Scientist: A phenylalanine on a helix of our target, a (d)CMP kinase from the FCB group, faces a loop of a 91-residue minibinder.

The target sequence is: MCASSVITVSGLSGSGTTTVCELVAERSGFRYINAGAIFRTLAGEDGLSLAEFGQRAEADAGVDRRLDDRLAREAAEEKGGVILEGRLTGWMSIRYQQEALKVWLEADIEARAKRVAGREGQSPAEARLAIEQRERSEGIRYAANYGIDIRDLSPYDLVIDSVRHTPAELAQRILADRRLVAETDPTVQL

The starting binder is: MSDRERILAYISIFEKLANLGLMDEMILLFESFAALLKKSGFLSPAEVKRLSDAYFVFKVAHLGGLQNDEDYDEAKREFKSILAEFRKALQ

The two are predicted to dock like this:
């Protein structure tokens, strides 16, 4: 029996994870799931607006665990392969014992600030400050709720420089990795 | 200082805080801003709720609950867009 193909893609703000995930999904036919989509799904199942569910998440660390449980379940149930995008998806694949190709997109703060500044129409200095404030807040949350330091890259199978490569090149590197189980491979043709 | 002038000052403050990612400061100030908006009556309860909802989505995105840039960027833009609409309505 073949194991499902699971890819996790993580990186700090401005590292380009969404674009890479979209390209990998387009080229592989894998189902693309991000943590935000699951968060919205859980809010809807509880009959709450996204704002109301967000407020609950502040008061109850159990909301974060529900999100991670749901991501793990969606990945385990997917037959054709899945890409999970999120800051914690690589770490969670280990904790849920989900076999996955775990990818981290690496970019220095200056490159990330420039990329964010271009998207938001703000100066690189403003973007850098905003990134640093957000990363501090995320770090506090993840340490408190999970005991995880997201800058500890030891879980990742691939740490890829996203500054010196195009999103298309990054997607190709991920899909060419020999650890990837090809759930959508052409052997089905037989 | 009139309530209108106070609201415009808050809008300017929140625009700067959002651009700089200074969420702790926004948390300290938001309840006062929302209360002033409700008291003043310049904006409908639905409009005030719309801003409040956008603020809380931006807050959860900033604090790592959504885990990705696209959701953060959209939440930030939506919040700032509503502030800009309120500024135009009050000027």
């Amino acid at each position: 029996m073949c194991a499902s193909s699971v890819i996790t893609v993580s990186g700090l703000s401005g590292s380009g994870t969404t674009t890479v995930c979209e390209l990998v999904a387009e080229r592989s036919g894998f189902r693309y799931i991000n943590a935000g989509a699951i968060f919205r799904t859980l809010a809807g199942e509880d009959g709450l607006s996204l704002a109301e569910f967000g407020q609950r998440a502040e008061a109850d660390a159990g909301v974060d665990r529900r999100l991670d449980d749901r991501l793990a379940r969606e990945a385990a149930e997917e037959k054709g392969g899945v890409i999970l995008e999120g800051r914690l998806t690589g770490w969670m694949s280990i904790r849920y014992q989900q076999e996955a190709l775990k990818v981290w997109l690496e970019a220095d703060i200056e490159a990330r600030a420039k990329r964010v500044a271009g998207r938001e129409g703000q100066s690189p200095a403003e973007a850098r400050l905003a990134i640093e404030q957000r990363e501090r807040s995320e770090g506090i949350r993840y340490a408190a709720n999970y005991g995880i330091d997201i800058r500890d890259l030891s879980p990742y199978d691939l740490v890829i420089d996203s500054v010196r490569h195009t999103p298309a090149e990054l997607a190709q590197r991920i899909l060419a990795d020999r650890r990837l189980v090809a759930e959508t491979d052409p052997t089905v043709q037989l | 200082m009139s309530d209108r002038e106070r609201i415009l000052a808050y809008i300017s403050i929140f625009e700067k805080l959002a651009n700089l990612g200074l969420m702790d400061e926004m948390i300290l100030l938001f309840e006062s801003f929302a209360a002033l908006l409700k008291k003043s009556g310049f904006l409908s309860p639905a409009e005030v709720k719309r801003l409040s909802d956008a603020y809380f989505v931006f807050k959860v995105a900033h604090l790592g609950g959504l885990q990705n840039d696209e959701d953060y960027d959209e939440a930030k833009r939506e919040f700032k867009s509503i502030l800009a609409e309120f500024r135009k309505a009050l000027q």

Colleague: That loop joins the binder's third and fourth helices. Computation supplies both the structures and the verdict on whether each change strengthens binding, weakens it or leaves it alone. Each step is compared with the parent sequence, the best design so far.

Scientist: What comes of F56Q in helix 3 and L66F in the loop?

Colleague: A predicted gain, and both enter the parent sequence. Q56 still rests against target A51 and Q55 and adds a hydrogen bond to E58. F66 keeps leucine's contacts with target G36 and F39, and its larger ring also reaches L50. Either change could be responsible.

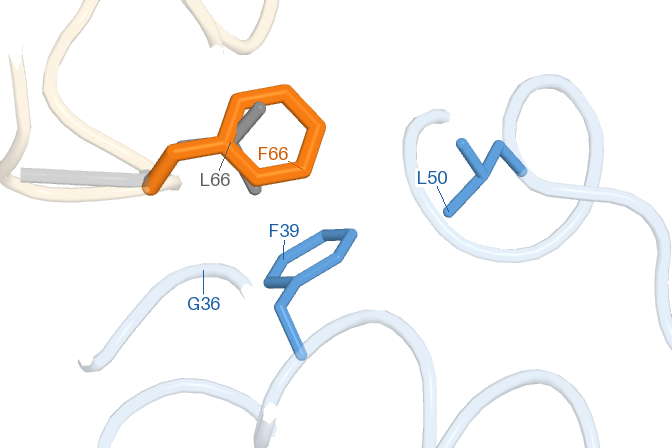
L66F beside target G36, F39 and L50, with the old side chain gray, the new one orange and target residues blue. Dashes in these pictures mark polar contacts in a single prediction; the text follows the consensus of the predictions, so the two can differ.

Scientist: What about F66E?

Colleague: A large predicted loss, so F66 stays. No reliable bound arrangement emerges. Presumably a charged carboxylate is a poor substitute for a ring beside hydrophobic target F39 and L50.

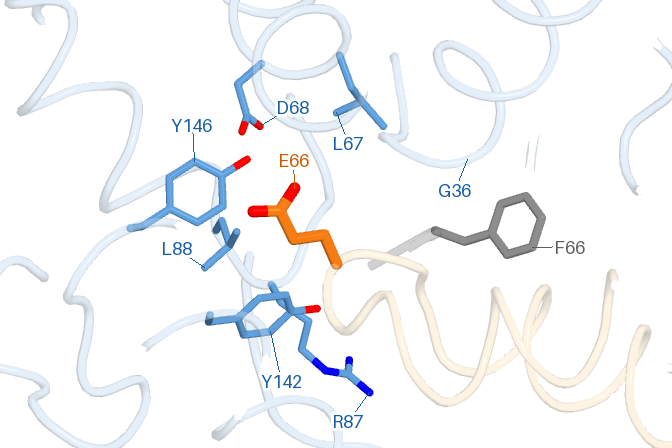
F66E laid onto the earlier design's pose, near target G36, L67 and L88.

Scientist: And Q56S with D69Y, in helix 4?

Colleague: The pair underperforms heavily in silico and is dropped. D69 hydrogen-bonds to target S13 and the G14 backbone and forms salt bridges with R87 and R134, whereas tyrosine merely leans on S13. S56 hydrogen-bonds to target Q55 instead of E58. Losing aspartate's network is the likelier cause, though this step doesn't isolate it.

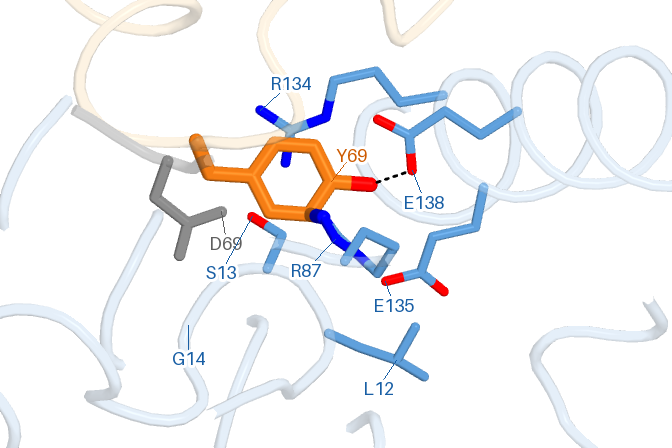
D69Y among target S13, G14, R87 and R134.

Scientist: How does L20G, in helix 1, fare?

Colleague: Predicted binding is about the same, and the parent sequence stands. Leucine lies against target E126 and L129, which glycine only grazes, so that packing seems to contribute little.

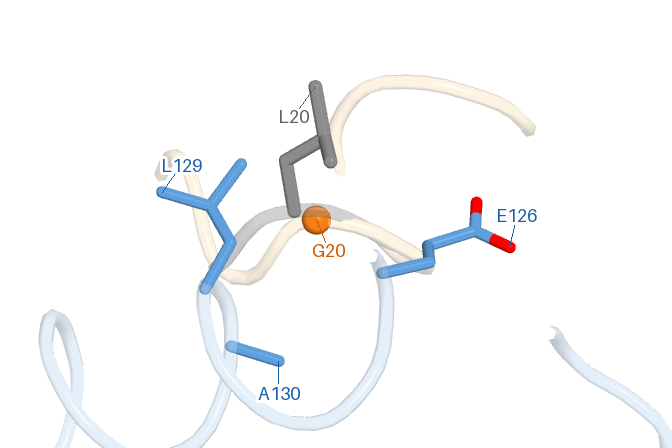
L20G opposite target E126, L129 and A130.

Scientist: What about G21Q, in the loop after helix 1, with K76R in helix 4?

Colleague: Together they are predicted to impair binding, and neither is kept. Both positions had only marginal contact. Now Q21 meets target A130 and R76 forms a salt bridge with target E120, but binder N68 loses its backbone hydrogen bond to target R134. The added contacts may come at the expense of the interface loop's fit.

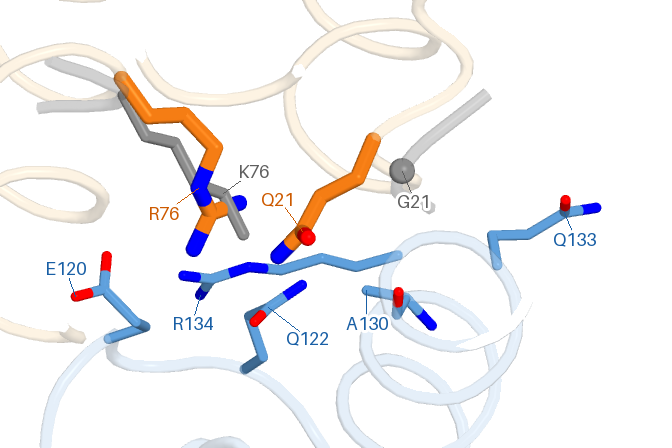
K76R and G21Q with target E120, A130 and R134.

Scientist: And Q67P, in the interface loop?

Colleague: It underperforms in silico, so Q67 remains. Glutamine nestles among target A35, G86, R87 and L88, hydrogen-bonding to the backbone of R87 and L88. Proline holds only R87. Binder G64, F66 and D69 also lose polar links to target Y142, G36 and R87, respectively, suggesting that proline's rigid ring distorts the loop.

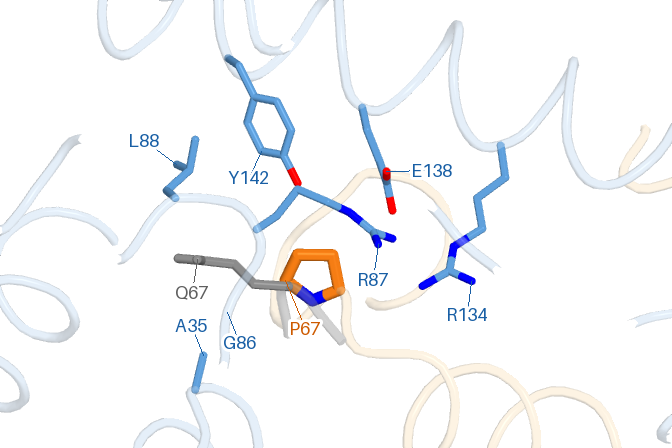
Q67P beside target A35, G86, R87 and L88.

Scientist: What happens with D69L and Y72R, both in helix 4?

Colleague: They are predicted to impair binding severely and are discarded. The binder cannot be placed with confidence. Leucine removes the charge that paired with target R87 and R134, while arginine puts a positive charge where Y72 lay against target R134. Either could hurt.

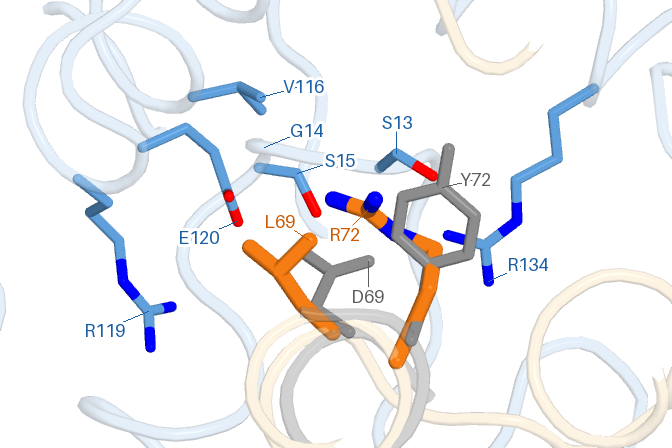
D69L and Y72R near target S13, G14, R119 and R134.

Scientist: And V57L in helix 3 with K76F?

Colleague: No appreciable predicted difference, so neither carries forward. L57 covers target L50 and A51 as valine does. F76 settles against target R119 and Q122, where lysine made little contact, but the extra packing brings no evident benefit.

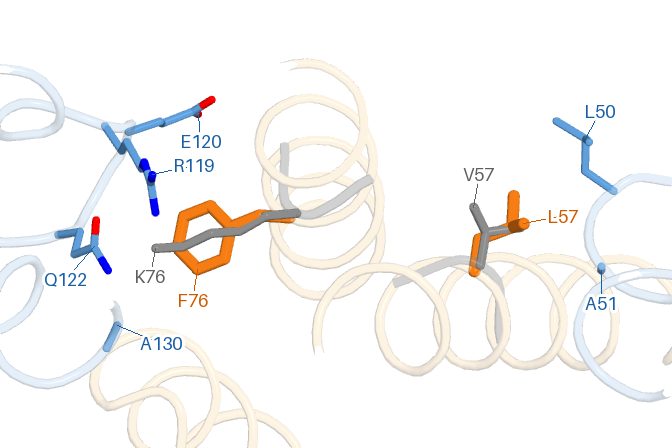
V57L and K76F with target L50, A51, R119 and Q122.

Scientist: What if V57L comes with D69Y?

Colleague: That gives a predicted loss, and the parent sequence is unchanged. L57 loses target A51. Y69 touches target S13, V116 and R119 and hydrogen-bonds to E120, but aspartate's salt bridges are gone. Since V57L was tolerated in the previous step, suspicion falls on D69Y.

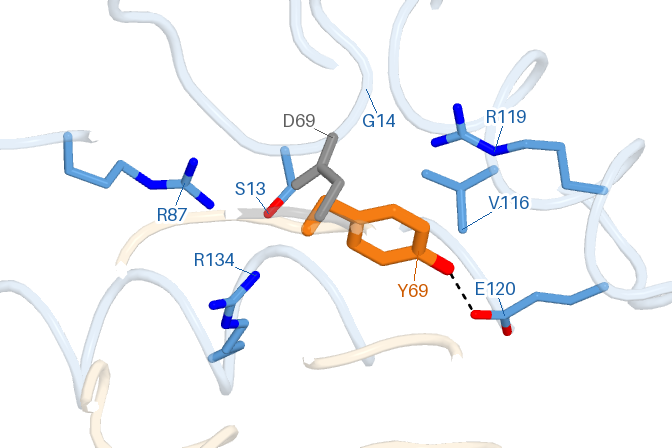
D69Y among target S13, R87, V116, R119, E120 and R134.

Scientist: How about L20F with F66Y?

Colleague: This pair underperforms in silico and is set aside. F20 keeps leucine's contacts with target E126 and L129. Y66 retains target F39 and the backbone bond to G36, but trades packing on G36 and L50 for L67. Its hydroxyl may suit this nonpolar spot poorly, though L20F could share the blame.

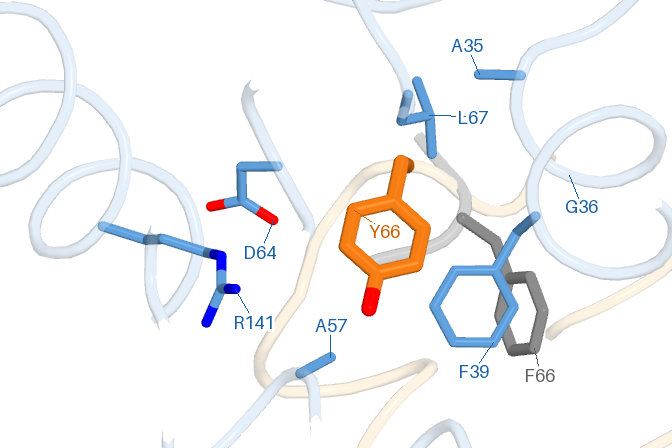
F66Y beside target G36, F39 and L67.

Scientist: What does L63Q do, at the end of helix 3?

Colleague: It outperforms the parent sequence in silico and is carried forward. Both side chains only brush target E58, S137, E138 and R141, so the contacts don't explain the result. An amide may simply suit those polar surroundings better than leucine.

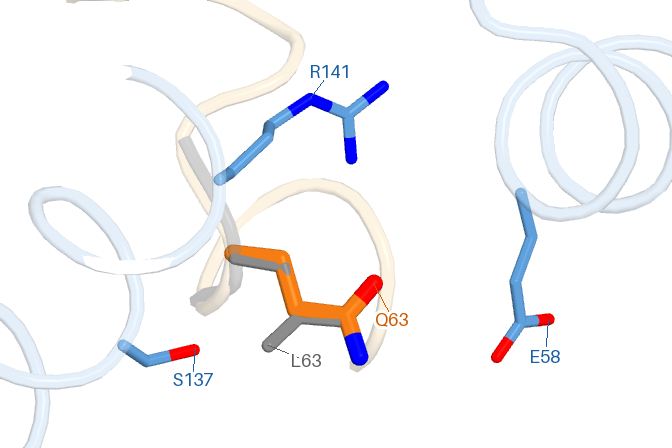
L63Q near target E58, S137 and R141.

Scientist: And A9E, in helix 1?

Colleague: It is essentially neutral in silico, and A9 stays. Neither residue has a consistent contact with the target. A hydrogen bond from binder N68 to target N34 disappears without apparent cost.

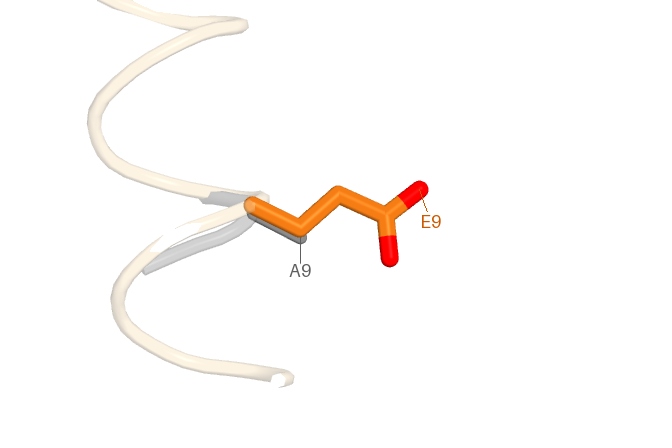
A9E, with no target residue close enough to be drawn.

Scientist: What about H62E, in helix 3?

Colleague: A predicted loss, so histidine remains. Glutamate preserves the hydrogen bond to target S137 but gives up packing against R134, and forms no salt bridge in return. Binder N68 again loses target N34, which seemed harmless before, so the missing ring is the likelier explanation.

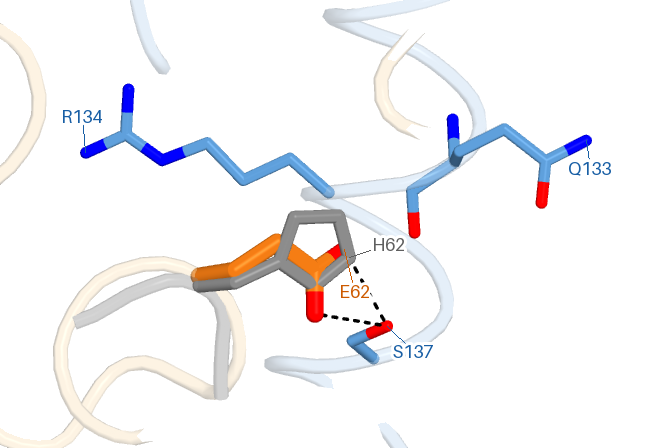
H62E beside target Q133, R134 and S137.

Scientist: And G65Y, in the interface loop?

Colleague: It is predicted to improve binding and joins the parent sequence. Glycine hardly reaches the target, while tyrosine fits against target F39, A57 and R141 and hydrogen-bonds to the A57 backbone. Binder Q63 also gains a hydrogen bond to target E58. The ring probably fills space that glycine left empty.

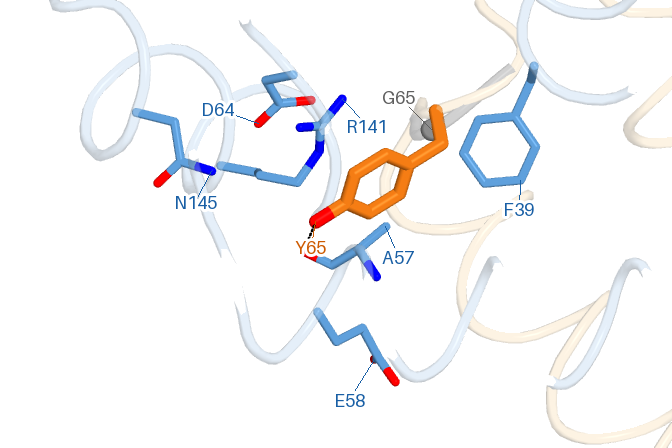
G65Y among target F39, A57, E58 and R141.

Scientist: What follows from Y65F?

Colleague: The two perform about equally in silico, and Y65 is retained. Phenylalanine loses the hydrogen bond to target A57 but keeps the packing and also touches E58. That suggests the ring matters more than the hydroxyl.

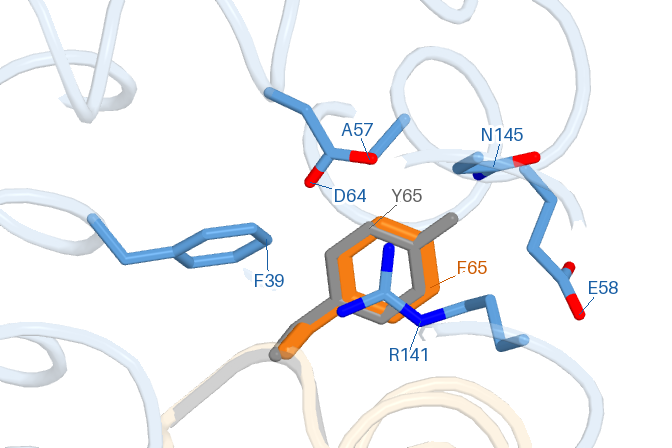
Y65F among target F39, A57, E58 and R141.

Scientist: And A61W in helix 3 with Y65D?

Colleague: The predicted loss is large, and both are rejected. Alanine made scant contact, whereas W61 presses on target G36 and F39. D65 abandons the ring's contacts with target F39 and A57, forming a salt bridge with R141 but approaching the target's negatively charged D64. Repulsion, lost aromatic packing or tryptophan's bulk could each contribute.

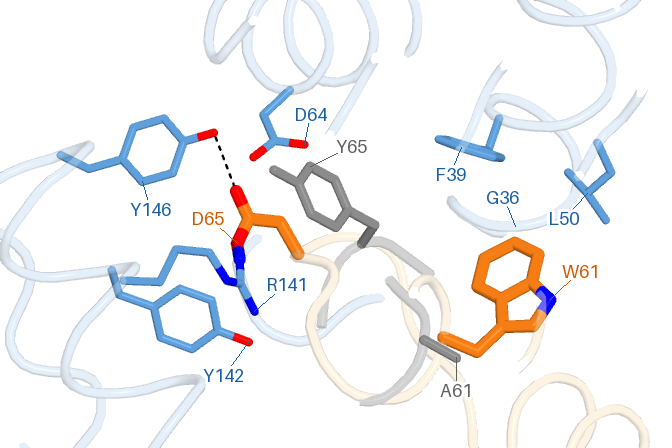
Y65D and A61W with target G36, F39, D64 and R141.

Scientist: Which design is best overall?

Colleague: The one carrying F56Q, L63Q, G65Y and L66F. It far outperforms the start in silico, and its interface is predicted with confidence.

Its sequence is: MSDRERILAYISIFEKLANLGLMDEMILLFESFAALLKKSGFLSPAEVKRLSDAYQVFKVAHQGYFQNDEDYDEAKREFKSILAEFRKALQ

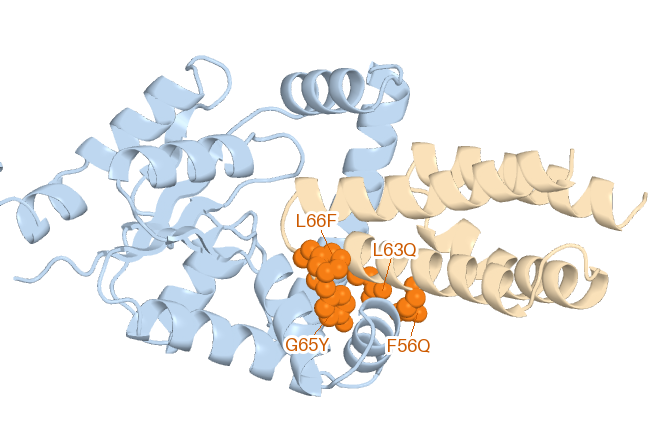
The whole final complex, with the target pale blue, the binder pale orange and side chains that differ from the start as orange spheres.

Scientist: So what does this target want from a binder?

Colleague: The predictions favor aromatic rings around target F39: tyrosine or phenylalanine at binder position 65, and phenylalanine at 66. They favor glutamine at 67 to engage the backbone of target R87 and L88, and aspartate at 69 to meet target G14 and the arginines R87, R119 and R134. On helix 3, they support histidine at 62 against target R134 and S137, and glutamine at 63 near target E58. Binder Q56 reaches E58 too, though its own contribution is unresolved.

Binder positions 9 and 20 look tolerant, and extra contacts from 76 show no benefit in the pairs tried. The predictions argue against proline at 67 and glutamate at 62 or 66. With less certainty, because those changes came in pairs, they also discourage aspartate at 65, tryptophan at 61, tyrosine at 66, and trading the compact negative charge at 69 for a bulky neutral side chain.